Reading an antibody interface on a thioredoxin-like domain

The target is a thioredoxin-like fold domain-containing protein from Caldilinea aerophila, possibly just one domain of it. Its site combines two helices with neighboring loops and a little strand. The binder is an antibody Fv.

Target sequence: MKQAAPLQLKVYVTPHCFNCDYAMEIAETVRRRYPHVAVQVIDLSDPQEPRPEIVFATPTYLLNGCVWSLGNPSQQQIEKTFGRVAEHSS

Starting design: VH: EVQLQQSGAELVKPGSSVKISCKTSGDTITNPIINWVKQSHGKSLEWIGNILFDIGLTRYNQKFKGKATLTVDKSSSTAYIQLNSLTSEDSAVYYCARVGEIPSPGTPDGLEYWGQGTTLTVSS VL: DIVMTQSPASLSASVGDTVTITCRASEFISNSLTWYQQKQGGSPQLLVYAASNLADAVPSRFSGSGSGTQFSLKINRLQPEDFGTYYCQHYYKGTLAFGGGTKLEIK

Predicted starting complex, target first:
Amino acid sequence: MKQAAPLQLKVYVTPHCFNCDYAMEIAETVRRRYPHVAVQVIDLSDPQEPRPEIVFATPTYLLNGCVWSLGNPSQQQIEKTFGRVAEHSS
Amino acid sequence: EVQLQQSGAELVKPGSSVKISCKTSGDTITNPIINWVKQSHGKSLEWIGNILFDIGLTRYNQKFKGKATLTVDKSSSTAYIQLNSLTSEDSAVYYCARVGEIPSPGTPDGLEYWGQGTTLTVSS
Amino acid sequence: DIVMTQSPASLSASVGDTVTITCRASEFISNSLTWYQQKQGGSPQLLVYAASNLADAVPSRFSGSGSGTQFSLKINRLQPEDFGTYYCQHYYKGTLAFGGGTKLEIK
Repeated sequence: MKQAAPLQLKVYVTPHCFNCDYAMEIAETVRRRYPHVAVQVIDLSDPQEPRPEIVFATPTYLLNGCVWSLGNPSQQQIEKTFGRVAEHSS
Repeated sequence: EVQLQQSGAELVKPGSSVKISCKTSGDTITNPIINWVKQSHGKSLEWIGNILFDIGLTRYNQKFKGKATLTVDKSSSTAYIQLNSLTSEDSAVYYCARVGEIPSPGTPDGLEYWGQGTTLTVSS
Repeated sequence: DIVMTQSPASLSASVGDTVTITCRASEFISNSLTWYQQKQGGSPQLLVYAASNLADAVPSRFSGSGSGTQFSLKINRLQPEDFGTYYCQHYYKGTLAFGGGTKLEIK
């Protein structure tokens, strides 16, 4: 039986970005509500954090390395993506 | 294009409450942030707070906690500000304003879209 | 909180003049400074973002400059439609602050 692939959500932010404070709050909500999703907030003002080429503005949400949302997602997008994968067992 | 249409002028008595609307139109909106700004008789602009439209998360300027309540109605694409316990100090023009939703190179990082303003007069 | 101090508070100038308006932040804000123009009877309009980038359809006679704590808005060859009030604005970690404004009047 093949195990479901892990979900990795990376949220790229900067400190002067209007949408980024809400992006951090959404990231924390996803972390709490969907514990099967590995959530990481990445602050691009940190010089030790290289910016992926596909991240050209903030906030940008990458799911398993692919752009999942440019800007903050809707509640429906969150539930559709993480609710279906997480809540269907057996 | 993107438009923010506010409800009309209000003339109210001290101690009452008022609810001002801000309807968004002109594109498909996923989850914009709607900001509210007060301008007292041609004076400086004061930020009241903002709301994340689809999810309803809010942030407030501490000066306006208890005075202002921000809400949304997603089905009508409308954001609201309710102002309570009105005094003459609340007489002002109130604006809604939106930051661009989708980040891209060259996208302005500021309040790009503004409503026309709603004049509130609190008369004793 | 970061305080934004604009100067001058008001300014009179003639059509054709070059004017400069300044904004000072109480703390280092890098280039995260926005300028708005509000004409009489109208809503504020985005003019400059990230200190020096002109918003769409803004004439090239406007220019923004500065970083850190000192910022300027310059208007070359002042036109009749440029009269109004100019505001600087800063956003940081959920807090939005405006400068006190500079009223630009025709002589």

Structures and binding effects here are model predictions, so experiments might show something different. Numbering is sequential along each chain. H: marks the heavy chain, L: the light chain, and residues without a prefix belong to the target.

The helices present F18, N19, D21, Y22, E25, I26 and Q75, while the loops present H16, C17, F56 to P59, and G71 to S74. Each design is compared with the parent, the best so far, which stays in place until a design improves on it.

What does H:I51L/L:G94A do to the starting design?

Prediction: The calculation disfavors it. H:51, in CDR-H2, only grazes Y22 as either residue. The alanine in CDR-L3 keeps glycine's backbone hydrogen bond to D21 and adds a nonpolar contact there, so the contacts do not explain the decline.

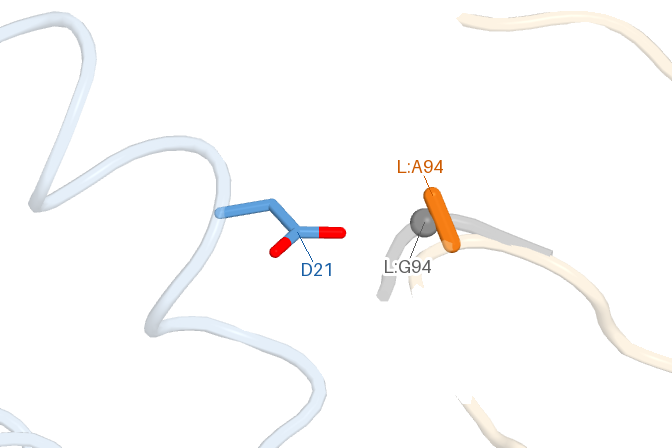
L:G94A beside D21, with the old side chain in gray, the new one in orange and target residues in blue. Only one of the repeated predictions is pictured each time, with dashes for its possible hydrogen bonds; the text goes by what most predictions agree on, which may be fewer bonds.

How does H:D54S/L:K93Y fare?

Prediction: This pair is disfavored by the calculation. In CDR-L3, the lysine skims P15 and D21, whereas tyrosine rests against P15 and M24 and hydrogen-bonds to D43. In CDR-H2, serine still touches S74 but loses aspartate's bond to the Q75 backbone. That loss may outweigh the additions.

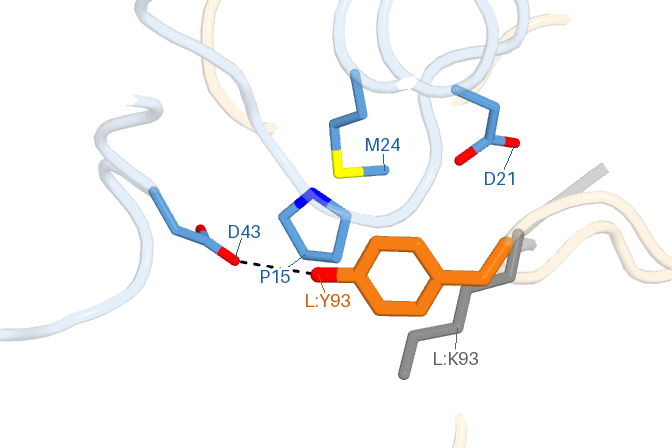
L:K93Y with P15, D21, M24 and D43.

What happens with tryptophan in both chains, H:N31W/L:L96W?

Prediction: The calculation prefers the parent. H:N31, in CDR-H1, hydrogen-bonds to the P73 backbone, while its replacement finds no lasting contact. L:96, in CDR-L3, stays against F18, but nearby L:G94 loses its bond to D21. The large rings may displace useful polar contacts.

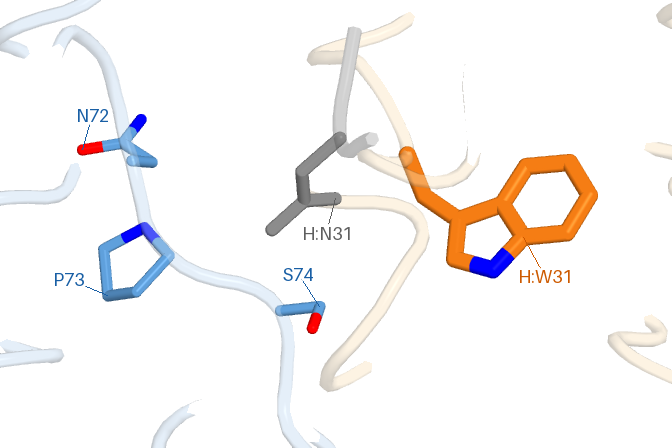
H:N31W near N72, P73 and S74.

Does H:I102M/L:I29L make a difference?

Prediction: The calculation rates it about level, and the parent stays. In CDR-H3, methionine gives up isoleucine's faint touch on L70. In CDR-L1, either residue only brushes H16. Both positions are peripheral in this parent, which probably explains the tolerance.

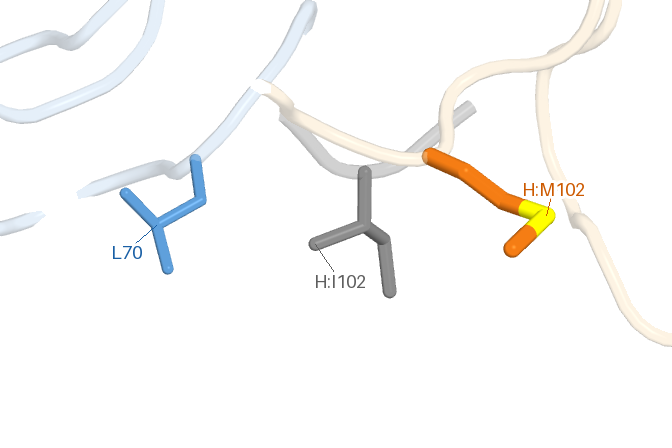
H:I102M near L70.

What follows from H:R59D/L:G94A?

Prediction: It is strongly disfavored by the calculation, with no reliable bound structure. In the parent, H:R59 of CDR-H2 lies against D21 and Y22, hydrogen-bonds to the D21 backbone and forms a salt bridge with E25. Aspartate would bring negative charge to this acidic patch. Since the alanine appeared earlier with a milder result, charge reversal is the likelier cause.

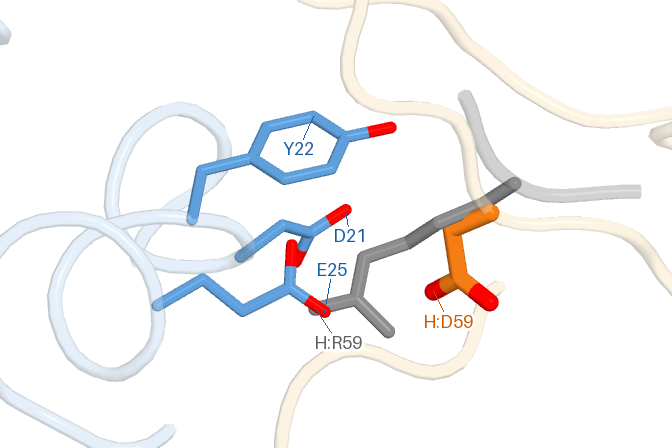
H:R59D with D21, Y22 and E25.

How does the interface respond to H:D54R/L:Y91P?

Prediction: The calculation heavily disfavors it and cannot place the antibody with confidence. L:Y91, in CDR-L3, normally covers H16, C17 and F18 and hydrogen-bonds to D21 and the F18 backbone. Proline has neither its aromatic ring nor its hydroxyl. Arginine also replaces the aspartate bonded to Q75, so either swap could be responsible.

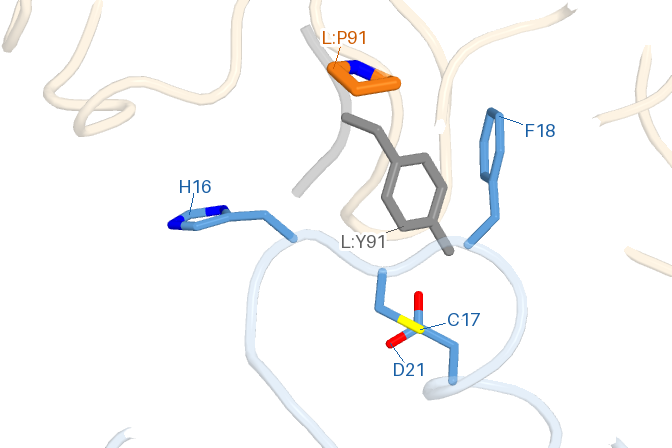
L:Y91P with H16, C17, F18 and D21.

What comes of the aromatic pair H:I33H/H:V99Y?

Prediction: It too is sharply disfavored, leaving no dependable model of the complex. In the parent, H:I33 of CDR-H1 fits against F18, N19 and Y22, and H:V99 of CDR-H3 meets F18. Two rigid rings may crowd a space suited to branched aliphatic side chains.

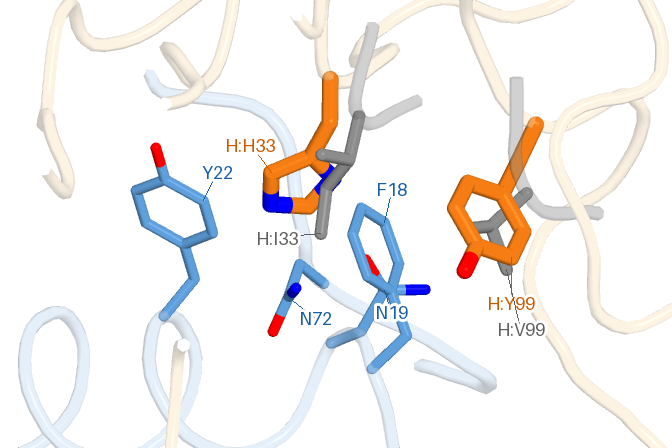
H:I33H/H:V99Y around F18, N19, Y22 and N72.

Where does H:L52A/L:L96F stand?

Prediction: The calculation puts it far below the parent, with its placement uncertain. The original leucines touch Y22 from CDR-H2 and F18 from CDR-L3. Alanine could leave a gap at Y22, and a ring at L:96 could crowd F18, as tryptophan may have done.

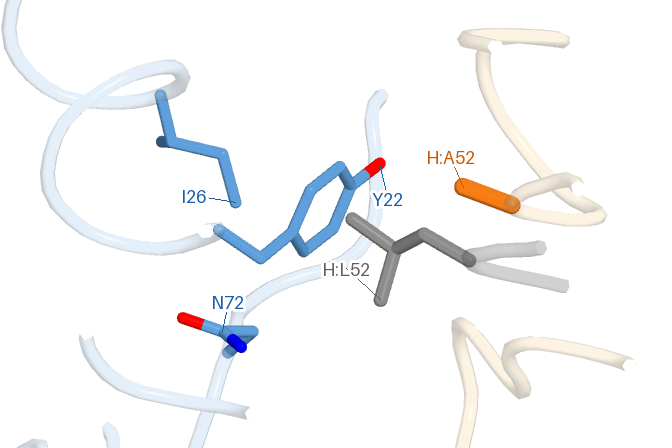
H:L52A near Y22, I26 and N72.

What is the effect of H:I33M/H:L57S?

Prediction: The calculation disfavors it by a wide margin. Methionine keeps F18 and Y22 but loses N19. H:L57, in CDR-H2, leans on Y22 and E25 and bonds to Y22 through its backbone, whereas serine offers only a hydrogen bond to E25. H:R59 also loses its backbone bond to Y22, suggesting a looser hold on that tyrosine.

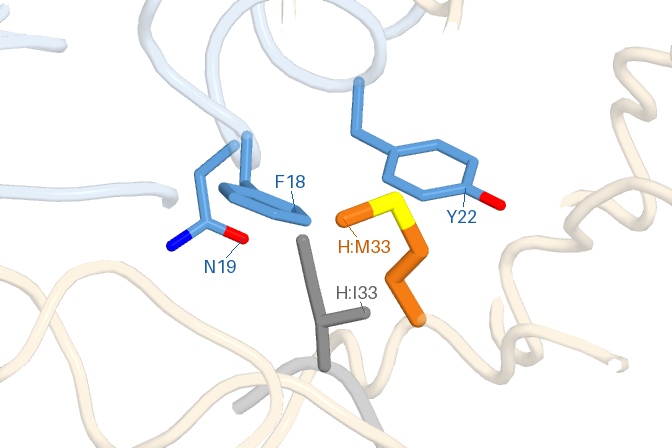
H:I33M with F18, N19 and Y22.

How is H:R59Q/H:E101Y received?

Prediction: It is strongly disfavored. Glutamine keeps the Y22 contacts and hydrogen-bonds to D21 but, being neutral, cannot form the E25 salt bridge. H:101, in CDR-H3, only skims N19 and G71, adding a faint touch on L70 as tyrosine. The missing charge is the more plausible explanation.

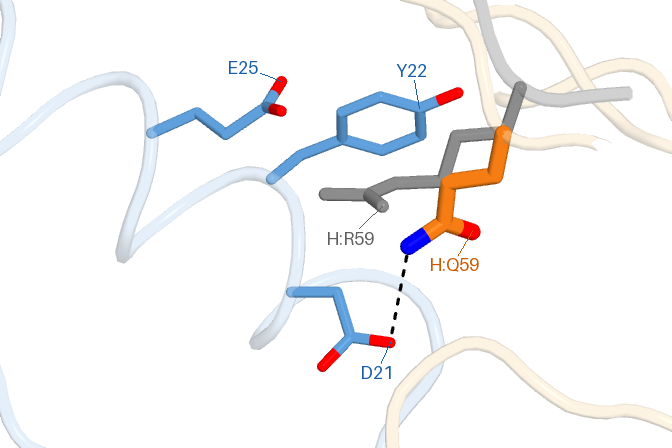
H:R59Q with D21, Y22 and E25.

What about two swaps in CDR-H3, H:P103I/H:L111F?

Prediction: This design is favored by the calculation and becomes the parent. Proline lies against A57, T58, L70 and G71. Isoleucine instead reaches C17 and makes a backbone-to-backbone hydrogen bond with T58, plausibly using the amide hydrogen that proline lacks. Neighboring H:I102 now meets A57. Phenylalanine keeps leucine's contact with F18 and offers an aromatic surface, so both swaps may contribute.

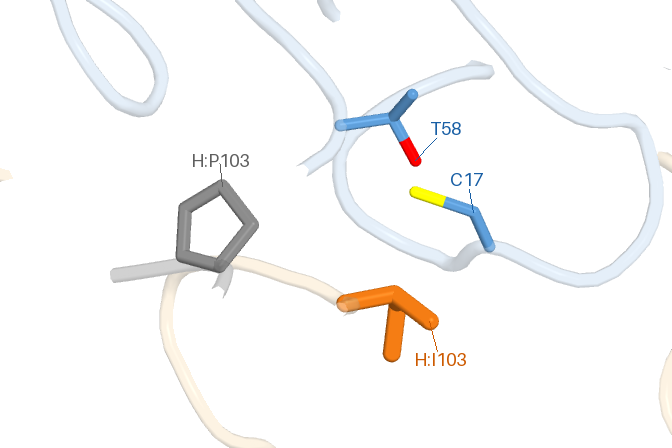
H:P103I with C17 and T58, the old binder overlaid on the new pose.

How does H:I33T/L:Y91R compare with this parent?

Prediction: The calculation strongly disfavors it. Threonine keeps Y22 and hydrogen-bonds to N19 but leaves F18. Arginine touches F18 and bonds to the C17 backbone, but gives up tyrosine's contacts with H16 and D21. The new polar bonds appear to be a poor exchange for the original close fit.

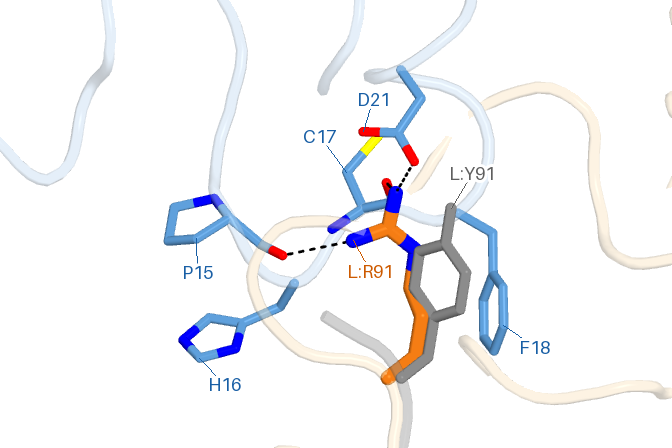
L:Y91R with P15, H16, C17, F18 and D21.

What does H:I55Y/H:G100N bring?

Prediction: The calculation favors it, and both swaps carry forward. In CDR-H2, tyrosine keeps isoleucine's contacts with I26 and Q75, spreads onto P73 and S74, and hydrogen-bonds to the P73 backbone. H:D54 gains a backbone bond to Q75. In CDR-H3, asparagine retains glycine's backbone bond to N19. The wider coverage may help, though the swaps are not separated.

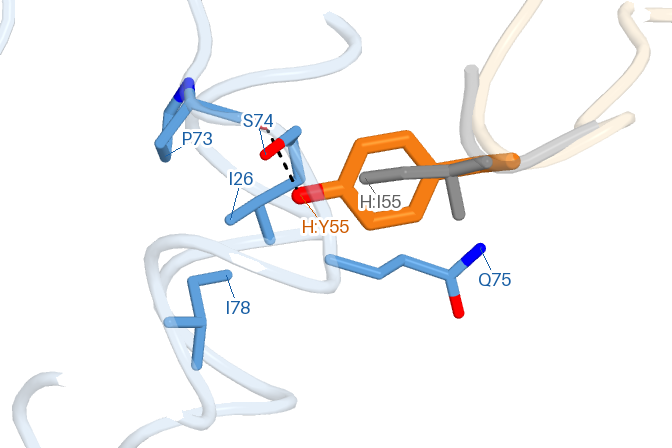
H:I55Y with I26, P73, S74, Q75 and I78.

What happens with H:Y55L/L:G94K?

Prediction: It is favored by the calculation and takes over as parent. Leucine keeps I26 and Q75 but releases P73 and S74, so tyrosine's extra reach seems dispensable. Lysine trades glycine's backbone bond for a side-chain contact with D21. L:K93 gains a backbone bond to H16, while L:S32 lets go of it. Positive charge near D21 may help, although no salt bridge from the new lysine appears.

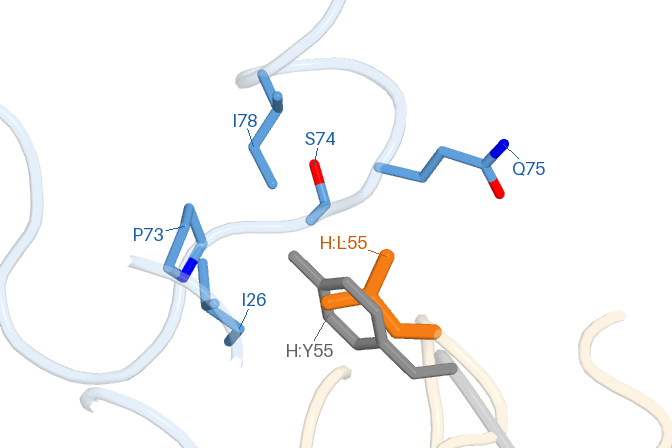
H:Y55L with I26, P73, S74, Q75 and I78.

How do the CDR-H2 swaps H:D54Y/H:R59I fare?

Prediction: They are heavily disfavored. Tyrosine loses aspartate's contacts with S74 and Q75 and settles on nothing else. Isoleucine holds Y22 but abandons D21 and E25. Nonpolar contact alone seems unable to replace these polar interactions.

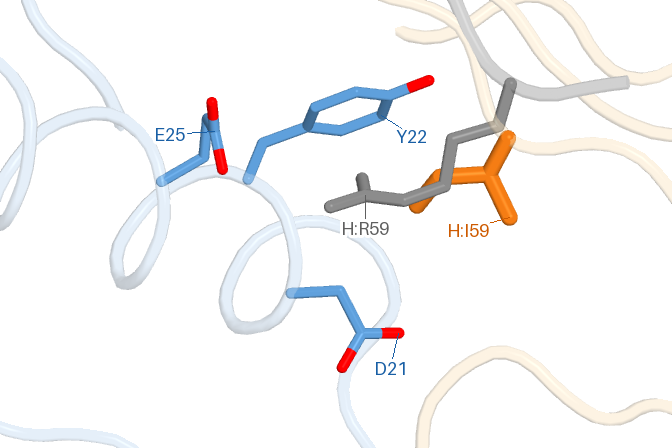
H:R59I with D21, Y22 and E25.

What does H:L57F/H:I102L change?

Prediction: The calculation sees little difference, and the parent is kept. Phenylalanine preserves leucine's contacts with Y22 and E25. H:102 stays against A57 and L70, exchanging T58 for P59 and G71. Both positions appear to accept another sizeable hydrophobic side chain.

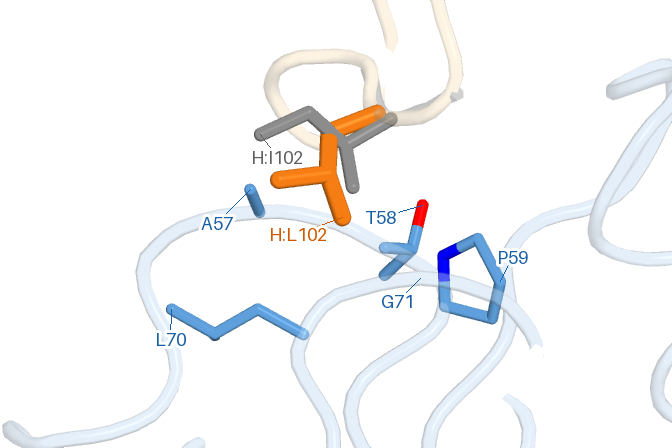
H:I102L with A57, T58, P59, L70 and G71.

What results from H:N31Q/L:Y92G?

Prediction: The calculation disfavors it strongly. H:N31 bonds to the backbones of N72 and P73 in this parent, while the longer glutamine keeps only P73. In CDR-L3, glycine removes the ring resting on H16, and L:K93 loses its bond there. H:I103 also slips off C17. Several edges seem to loosen together.

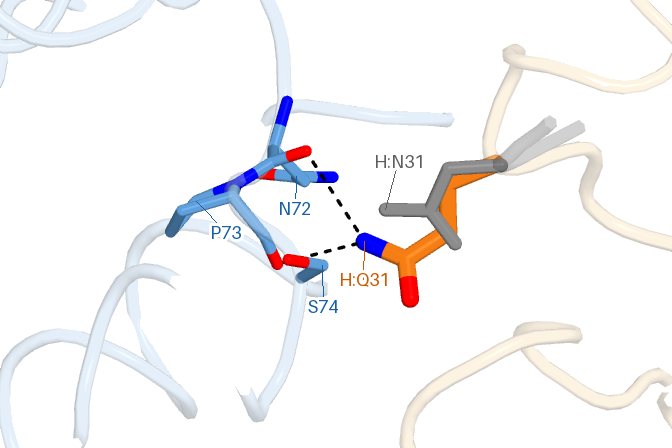
H:N31Q with N72, P73 and S74.

How does H:L55V/H:R59L compare?

Prediction: It is disfavored by a large margin. The shorter valine touches Q75 but misses I26. Leucine at H:59 retains Y22 and loses D21 and E25, consistent with a need for arginine's reach and charge, though the valine may share the cost.

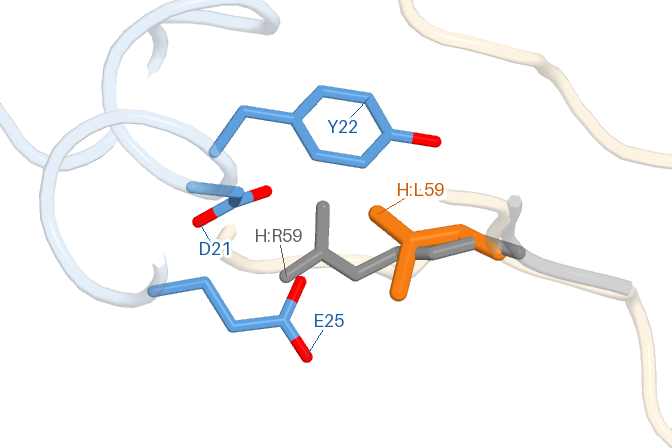
H:R59L with D21, Y22 and E25.

The best design overall carries H:I55L/H:G100N/H:P103I/H:L111F/L:G94K relative to the start. The calculation favors it strongly over the starting design and models its interface with confidence.

Final design: VH: EVQLQQSGAELVKPGSSVKISCKTSGDTITNPIINWVKQSHGKSLEWIGNILFDLGLTRYNQKFKGKATLTVDKSSSTAYIQLNSLTSEDSAVYYCARVNEIISPGTPDGFEYWGQGTTLTVSS VL: DIVMTQSPASLSASVGDTVTITCRASEFISNSLTWYQQKQGGSPQLLVYAASNLADAVPSRFSGSGSGTQFSLKINRLQPEDFGTYYCQHYYKKTLAFGGGTKLEIK

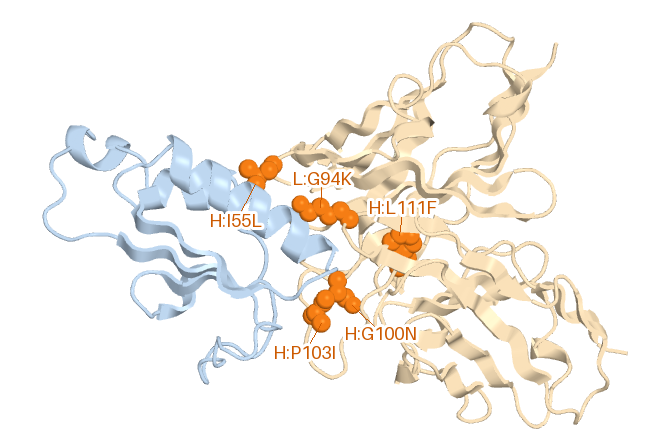
The whole final complex, with the target in pale blue, the binder in pale orange and side chains that differ from the start as orange spheres.

What does this target want from a binder? The predictions favor a fitted hydrophobic surface around F18 and Y22. H:I33 spans both, H:V99, H:F111 and L:L96 surround F18, and H:L52 and a leucine or phenylalanine at H:57 cover Y22. They also favor arginine at H:59 facing D21 and E25, and tyrosines at L:91 and L:92 beside H16.

At the edges, the predictions favor H:N31 and H:D54 for hydrogen bonds to the target backbone from N72 to Q75, and a hydrophobic H:55 long enough to reach I26. The favored designs also bring in H:I103, whose backbone pairs with T58, along with H:N100 at N19 and L:K94 beside D21.

The predictions argue against removing the charge at H:59, replacing H:I33 or L:Y91, shrinking the residues around Y22, or putting rings at H:99 or L:96. Every swap was made alongside another, so these preferences remain inferences about individual positions.